The antibody Fv covered a largely helical surface of a STAS domain protein from Leptospira, where exposed hydrophobic side chains lay among polar and acidic ones. The structures and affinity changes described here were predicted computationally, and none was measured.

The target sequence was: MSETPETIEITPDLATLFNDYYAFRTVLMDAVAKKPKNIVLNLGGIPMMNSVAISSLVWFLKNARSQGISCTISAIHPDLLNTFEILNLKEYLDAQ

The starting Fv was: VH: QVQLVQSGAEVKKPGSSVKVSCKASGGTAKYYTISWVRQAPGQGLEYLGWILVEYGITKYNEKFKGRVTITADKSTSTAYMELSSLRSEDTAVYYCARTDFIPVFDDPLPYWGQGTMVTVSS VL: DVVMTQSPLSLPVTLGQPASISCRSSQSLVNDTGDNLLYWFQQRPGQSPRRLIYKASNRDSGVPDRFSGSGSGTDFTLKISRVEAEDVGVYYCMQDIQEIPTFGQGTKLEIK

Predicted complex (target, then binder):
Amino acid sequence: MSETPETIEITPDLATLFNDYYAFRTVLMDAVAKKPKNIVLNLGGIPMMNSVAISSLVWFLKNARSQGISCTISAIHPDLLNTFEILNLKEYLDAQ
Amino acid sequence: QVQLVQSGAEVKKPGSSVKVSCKASGGTAKYYTISWVRQAPGQGLEYLGWILVEYGITKYNEKFKGRVTITADKSTSTAYMELSSLRSEDTAVYYCARTDFIPVFDDPLPYWGQGTMVTVSS
Amino acid sequence: DVVMTQSPLSLPVTLGQPASISCRSSQSLVNDTGDNLLYWFQQRPGQSPRRLIYKASNRDSGVPDRFSGSGSGTDFTLKISRVEAEDVGVYYCMQDIQEIPTFGQGTKLEIK
């Protein structure tokens, strides 16, 4: 019997986000595929994202939560938070 | 308003290097990239690479890997592109362009420098 | 790499008549939230490129409303409803869905 992990923690790296656009997306998709109880994202070191990364994050949050996975943001850089506020996406950063 | 001013025209011999500067002024964005794009006479636009100035993070077009180095000096708001082992086919106008990470949109390349002609001749 | 293919490469147009430029990408330019990361640039003779359209259909500030962009996925179009003399130049599409953007070959618009 394979146990579902209770919590998966994800901390993206800023350089990787800009040098390999789909590495972040792949990490997020792999985490969802394991169907954990919780996914915790630490975005404290990420002051900004390009539109590809933002779209992947938003899609991930919607998709994981629709499957009953709890997604929380343990930390978020103030500048990234401001970006989400301006884009009217802050609601996705709240715990569900 | 963002303005990008590039260094003057260069004439170079094959096998040498050139370093073009791009000084930014007037911008208010905290995070931005400076991109380098070239255009050979009568031809289209070709992307060389970019630098995220605040963090020095770079990405290069694989075609130029090993020959292109992009750097920046935050204190002078100046980016540099160095192309080594020059060949006649490197003769082109070299443009810098700036992308601001404005919180609302990821809007590539709204600001362009005036271009720097680099002529490689023997 | 994403290959961007423009047609036509040369576009002679009578003043006051419409013009249409096609851009096709080798793969979809749609991100995960449905935005098309396709951009149009104009380069007038002797000048630096100028961005006209962002995200396929949005005009930049100061771009005349006779310019419009449309399309999605892999097929995009730039239209000029009534060509003026100042529209002479080369038009480029560009993708920004990868780390290194790529341009189409360019379409040279001329007044005949």

Binder residues carry the prefix H: (heavy chain) or L: (light chain), and target residues carry none. Numbering runs sequentially along each chain and follows no antibody scheme. Initially, the heavy chain lay against L14, F18, P47 and M48 and reached D79, T83 and I86, while the light chain met Y21, R25 and the helix around S55. Each mutant was compared with the template, the best design up to that point.

The first mutant combined H:K30Y with H:P103S. H:K30 had formed a salt bridge with D79, and H:P103, in CDR-H3, had rested against T83 and I86. Predicted affinity decreased. The tyrosine found no stable partner and the serine only grazed I86 and L87, so either the lost charge pair or the looser packing could have been responsible.

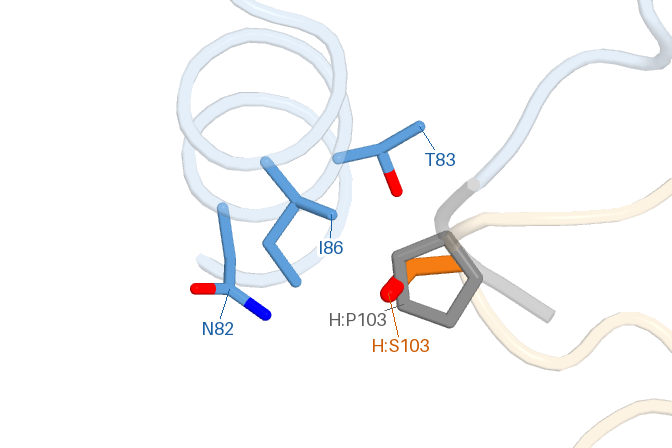
H:P103S beside N82, T83 and I86, with the old side chain in gray, the new in orange and target residues in blue. Here and below, any dashes link polar atoms that lie close in one sampled model; the text goes by what most predictions agree on, which may be fewer bonds.

L:T33F and L:E99G replaced a threonine touching S55 and V58 and a glutamate that lay along N19, D20 and Y21, hydrogen-bonding to the Y21 backbone. Predicted affinity was essentially unchanged, and the template was retained. The phenylalanine kept only S55, and the glycine scarcely reached Y21. Relief of repulsion from D20 may have offset the lost contacts.

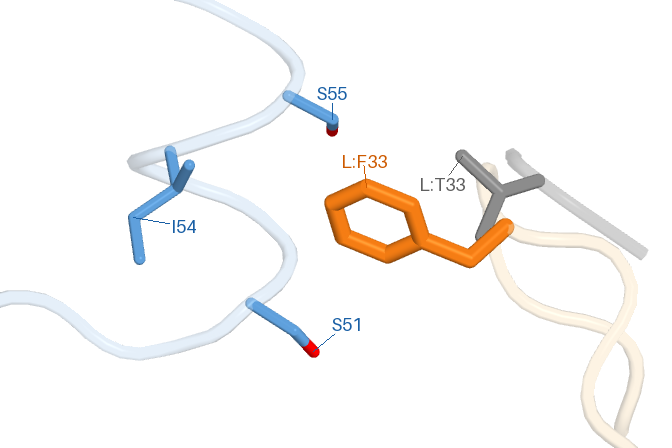
L:T33F near S51, I54 and S55, with the earlier binder superposed on the new pose.

H:V104G removed a CDR-H3 side chain that had leaned on I86. This increased predicted affinity, and the mutant became the template. The glycine merely brushed L87, but H:D106 gained a hydrogen bond to S51 and L:T33 one to S55, while L:D32 lost its hold on S55. A smaller, more flexible residue probably let the loop settle differently.

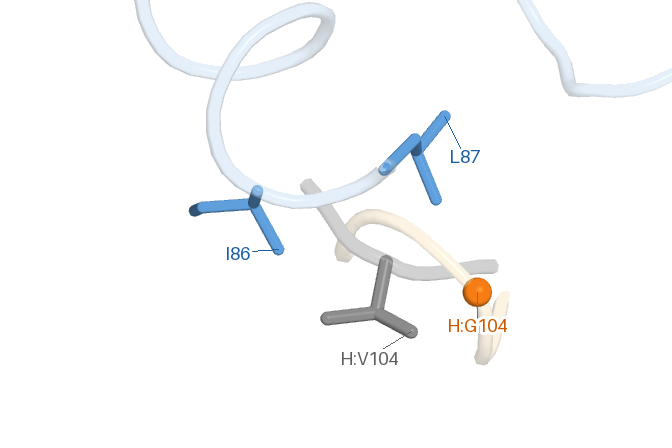
H:V104G beside I86 and L87.

H:F101L was paired with L:D32S. The CDR-H3 phenylalanine had contacted F18, M48 and N50, while the CDR-L1 aspartate had formed a salt bridge with R25 and hydrogen bonds to Y21 and S56. A large decrease in predicted affinity followed. The leucine no longer reached N50, the serine only skimmed S55, and H:D106 loosened from S51. Reduced packing and lost polar bonds may both have contributed.

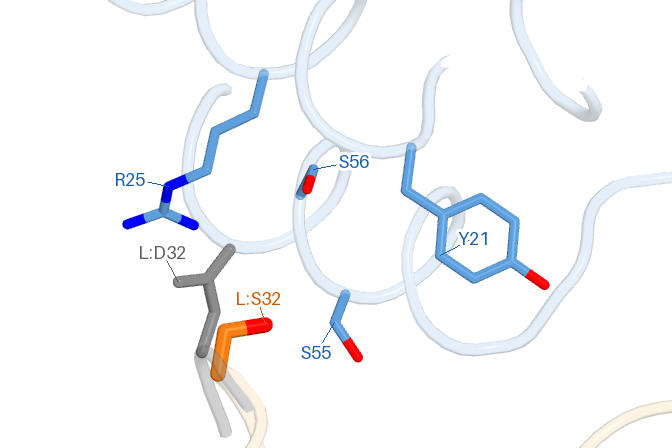
L:D32S with Y21, R25, S55 and S56.

The next substitutions were H:Y31F and H:D106N. In CDR-H1, H:Y31 had lain against P47, M48 and D79, hydrogen-bonding to the last, and H:D106 had bonded to the side chain and backbone of S51. Predicted affinity decreased sharply, and the complex could not be modelled reliably. Both substitutions preserved shape, suggesting that the hydroxyl, the negative charge or both had mattered.

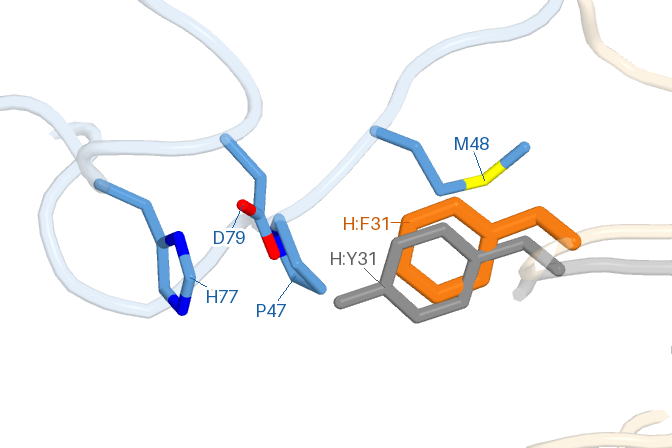
H:Y31F with P47, M48, H77 and D79.

H:Y31I replaced the same tyrosine, alongside L:N31Q at a CDR-L1 position that then had no persistent contact. The decrease in predicted affinity was large. The glutamine reached V52, but the isoleucine held only M48, and L:T33 lost its bond to S55. Leaving D79 without a partner at H:31 was one plausible cost.

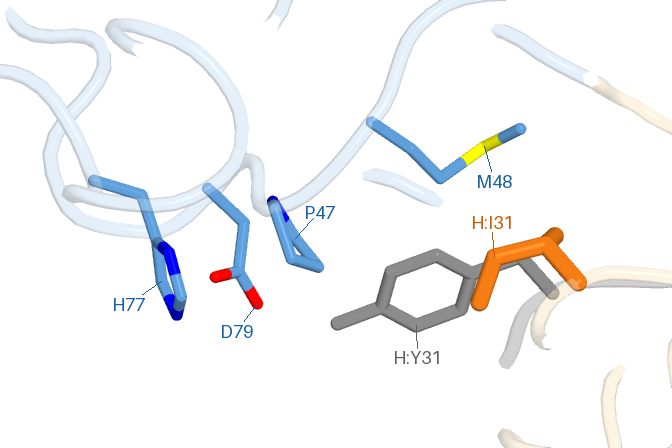
H:Y31I with P47, M48, H77 and D79.

L:T33F was tried again, with L:D60S. The threonine had been hydrogen-bonded to S55, whereas L:D60, in CDR-L2, had made no lasting contact. Predicted affinity decreased. The ring still touched S55 but could not replace the bond, L:D32 let go of S56, and the serine remained unengaged. Weaker polar contacts in CDR-L1 seemed the likelier cause.

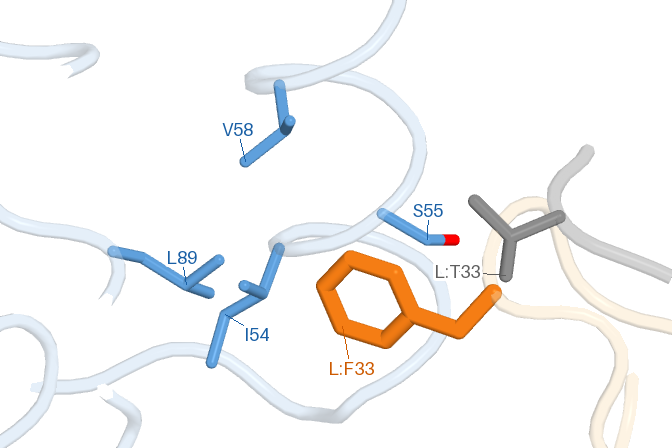
L:T33F among I54, S55, V58 and L89.

H:Y55R and H:F101G exchanged two aromatic residues, the CDR-H2 tyrosine on L14 and P47 and the phenylalanine on F18, M48 and N50. Predicted affinity decreased greatly, and no dependable binding mode emerged. A charged side chain and a glycine were presumably poor cover for this hydrophobic patch, although their effects could not be separated.

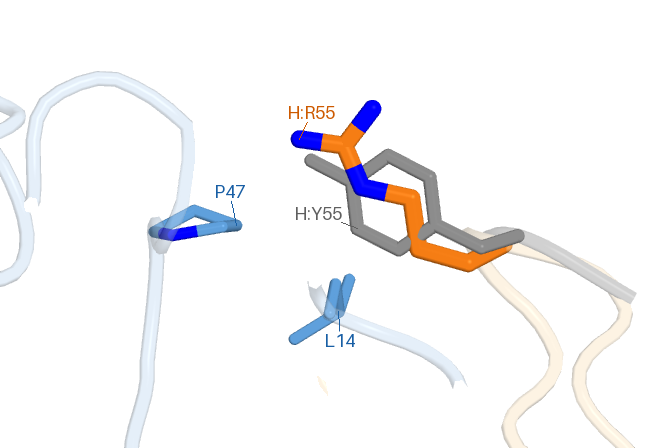
H:Y55R near L14 and P47, with the mutant superposed on the template's pose.

H:Y31R and H:P103N altered the tyrosine on P47, M48 and D79 and the proline on T83, I86 and L87. Predicted affinity increased, and both substitutions were carried forward. The arginine lay against M48 and took over the D79 salt bridge from H:K30, while the asparagine kept I86. In addition, H:Y55 reached M48 and H:F105 reached L87. Arginine may have suited the site by offering both an aliphatic stem and a positive tip, but neither substitution was tested alone.

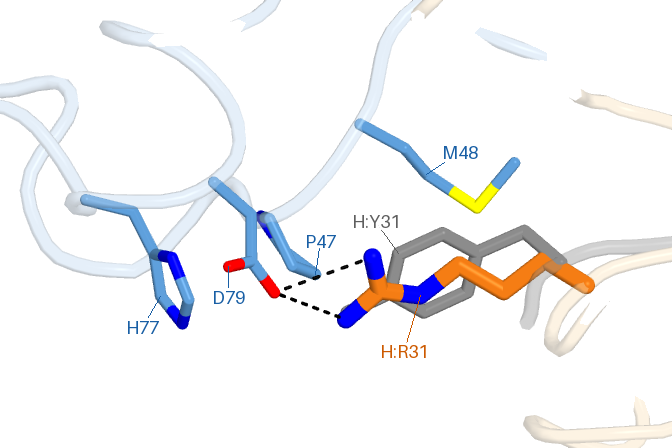
H:Y31R with P47, M48, H77 and D79.

H:Y55H changed only the tyrosine that now spanned L14, P47 and M48. The result was a decrease in predicted affinity. Histidine retained just L14, and although H:R31 picked up P47, the smaller, more polar ring probably covered the patch less well.

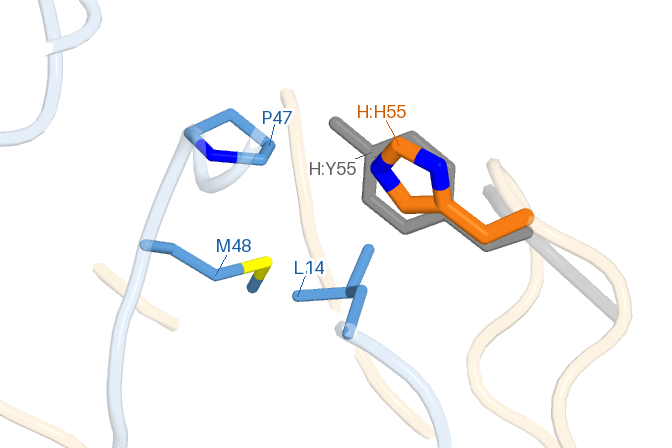
H:Y55H against L14, P47 and M48.

In another mutant, H:T58S accompanied L:Q98F. The CDR-H2 threonine had hydrogen-bonded to N19 through its backbone, and the CDR-L3 glutamine had lightly touched Y21. Together they decreased predicted affinity. The serine lost that bond, H:W50 also parted from N19, and the phenylalanine found no regular partner. The branched threonine may have helped hold the local backbone in place.

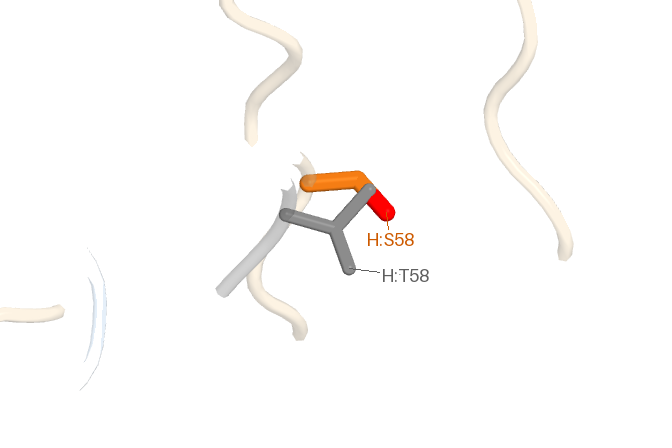
H:T58S, with no target residue near enough to be drawn.

H:Y55L and H:F101L placed leucine at both aromatic positions bordering M48, which between them had also covered L14, F18, P47 and N50. Predicted affinity decreased steeply, and the Fv could not be placed with confidence. Hydrophobic character alone was apparently insufficient, and at least one site seemed to need the reach or flat face of a ring.

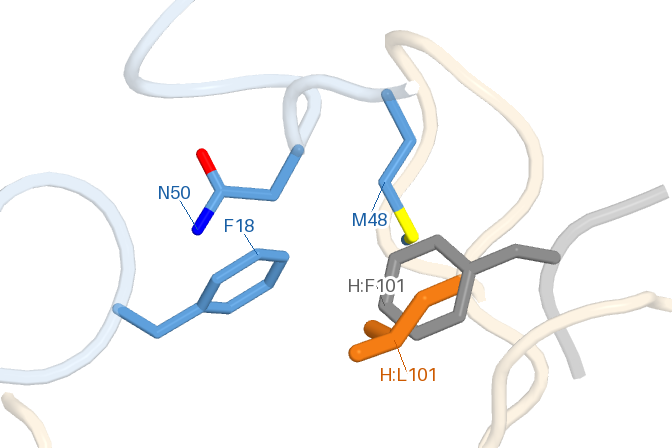
H:F101L beside F18, M48 and N50.

L:D32H and L:D96P replaced two aspartates, one then resting against S55 and W59 and the other, in CDR-L3, just reaching V52. An increase in predicted affinity made this mutant the template. The histidine touched and hydrogen-bonded to S55, which L:N31 and L:T33 released, and the proline made no sustained contact. The new bond, the removal of negative charge or a stiffer CDR-L3 could each have helped.

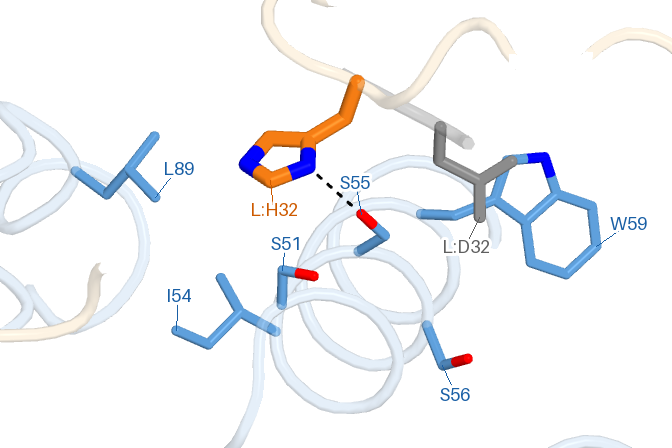
L:D32H among S51, S55, S56 and W59.

L:L37V and L:I97F changed residues in marginal contact, the former with S51 and the latter with Y21 and V52. Predicted affinity decreased markedly. The valine fell short of the target, and although the phenylalanine pressed against Y21 and V52, L:E99 lost its contacts with N19 and Y21. The larger ring may have displaced CDR-L3.

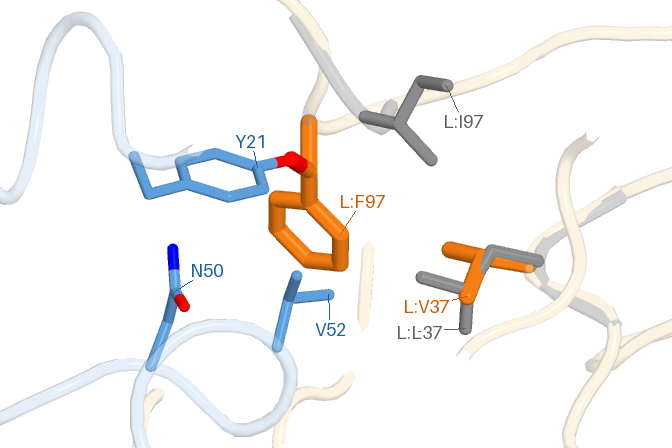
L:I97F and L:L37V near Y21, N50 and V52, with the earlier binder superposed on the new pose.

H:Y55A was combined with H:N103D, at positions that had covered L14, P47 and M48 and touched I86, respectively. There was a large decrease in predicted affinity, and the binding geometry became uncertain. Removing the ring and placing a charge beside nonpolar I86 were both plausible penalties.

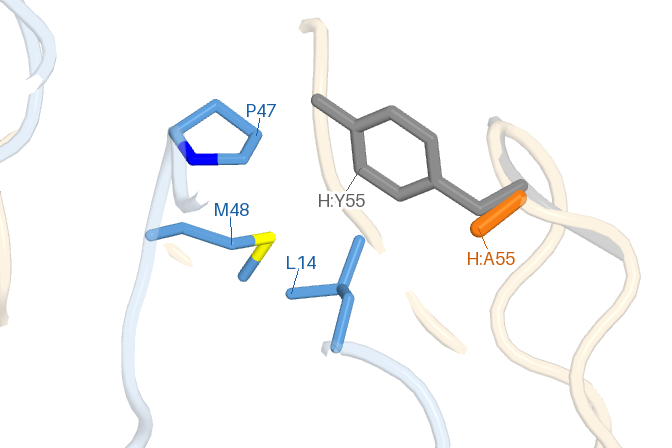
H:Y55A near L14, P47 and M48, with the mutant superposed on the template's pose.

H:Y55F took the hydroxyl from the same tyrosine, while L:E99K reversed the charge of the glutamate that had contacted N19 and Y21 close to D20. Predicted affinity decreased substantially. The phenylalanine preserved the tyrosine's packing, but the lysine disengaged despite the nearby acid, and L:H32 lost its bond to S55. The contacts pointed toward the light chain, without excluding a role for the hydroxyl.

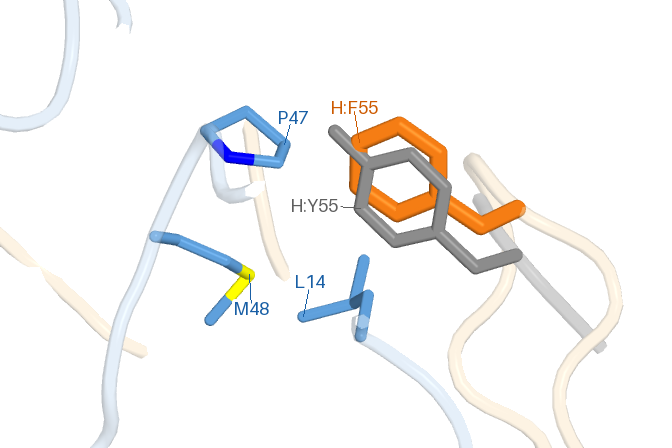
H:Y55F against L14, P47 and M48.

H:N103G and L:H32D replaced the asparagine on I86 and the histidine bonded to S55. This pair strongly decreased predicted affinity. The glycine only skirted T83 and I86, but the aspartate still hydrogen-bonded to S55, so the contacts did not readily explain the size of the effect. Consecutive glycines in CDR-H3 or the restored negative charge may have been unfavorable.

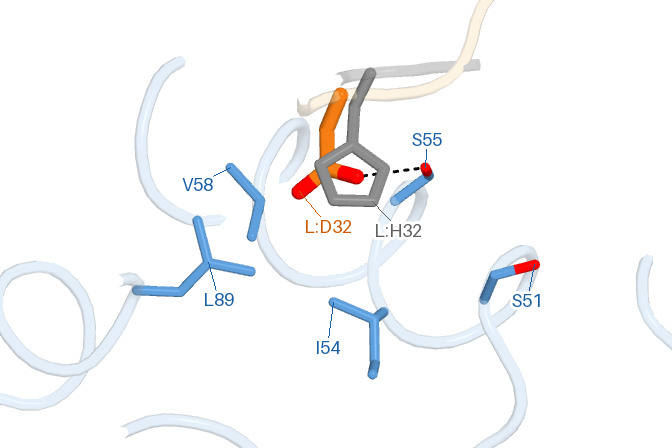
L:H32D among S51, I54, S55 and V58.

H:T58H and L:Q98I revisited the threonine bonded to N19 and the glutamine at the edge of Y21. Predicted affinity decreased by a wide margin. The histidine kept the backbone bond and the isoleucine reached Y22, but the hydrogen bonds from L:H32 to S55 and from L:E99 to Y21 disappeared. The added packing may have come at the cost of shifting the light-chain loops.

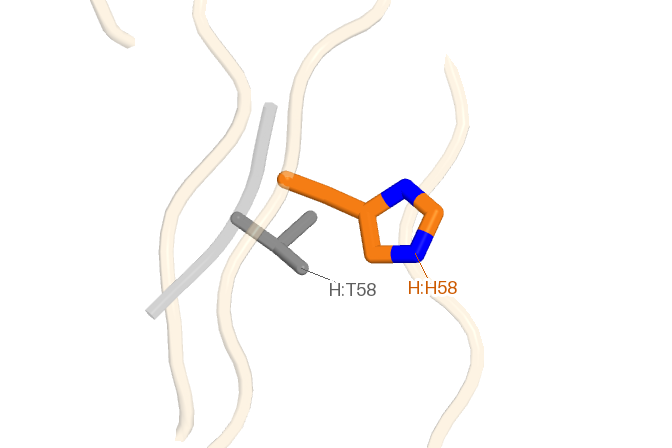
H:T58H, with no target residue near enough to be drawn.

The best design in the series carried H:Y31R, H:P103N, H:V104G, L:D32H and L:D96P, and its predicted affinity was far above that of the starting Fv.

Its sequence was: VH: QVQLVQSGAEVKKPGSSVKVSCKASGGTAKRYTISWVRQAPGQGLEYLGWILVEYGITKYNEKFKGRVTITADKSTSTAYMELSSLRSEDTAVYYCARTDFINGFDDPLPYWGQGTMVTVSS VL: DVVMTQSPLSLPVTLGQPASISCRSSQSLVNHTGDNLLYWFQQRPGQSPRRLIYKASNRDSGVPDRFSGSGSGTDFTLKISRVEAEDVGVYYCMQPIQEIPTFGQGTKLEIK

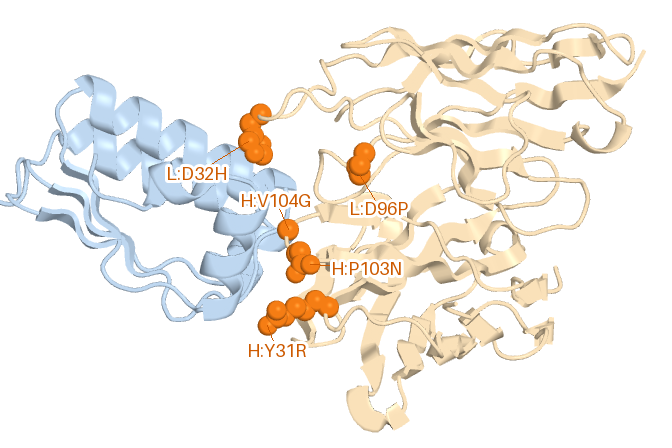
The final complex, with the target in pale blue, the binder in pale orange and side chains differing from the start as orange spheres.

Overall, the predictions favored aromatic cover for the target's hydrophobic patch: H:Y55 on L14, P47 and M48, and H:F101 on F18 and M48, flanked by H:W50, H:L52 and H:I57. Around this core they favored matched polar partners, namely arginine at H:31 for D79, aspartate at H:106 for S51 and histidine at L:32 for S55, with H:T58 and H:K59 bonding to N19. Beside I86 and L87, the preferred loop had asparagine at H:103, glycine at H:104 and phenylalanine at H:105. Only the preferences at H:55 and H:104 were isolated by single substitutions.

The predictions disfavored mutants with smaller or nonaromatic residues at H:55 and H:101, purely nonpolar residues at H:31, or new hydrophobic bulk at L:97 and L:98. They also tended to favor keeping L:E99 bonded to the Y21 backbone, although one mutant of the starting Fv tolerated glycine there. Extra packing at the rim brought no predicted benefit where neighboring hydrogen bonds were lost with it in CDR-L3.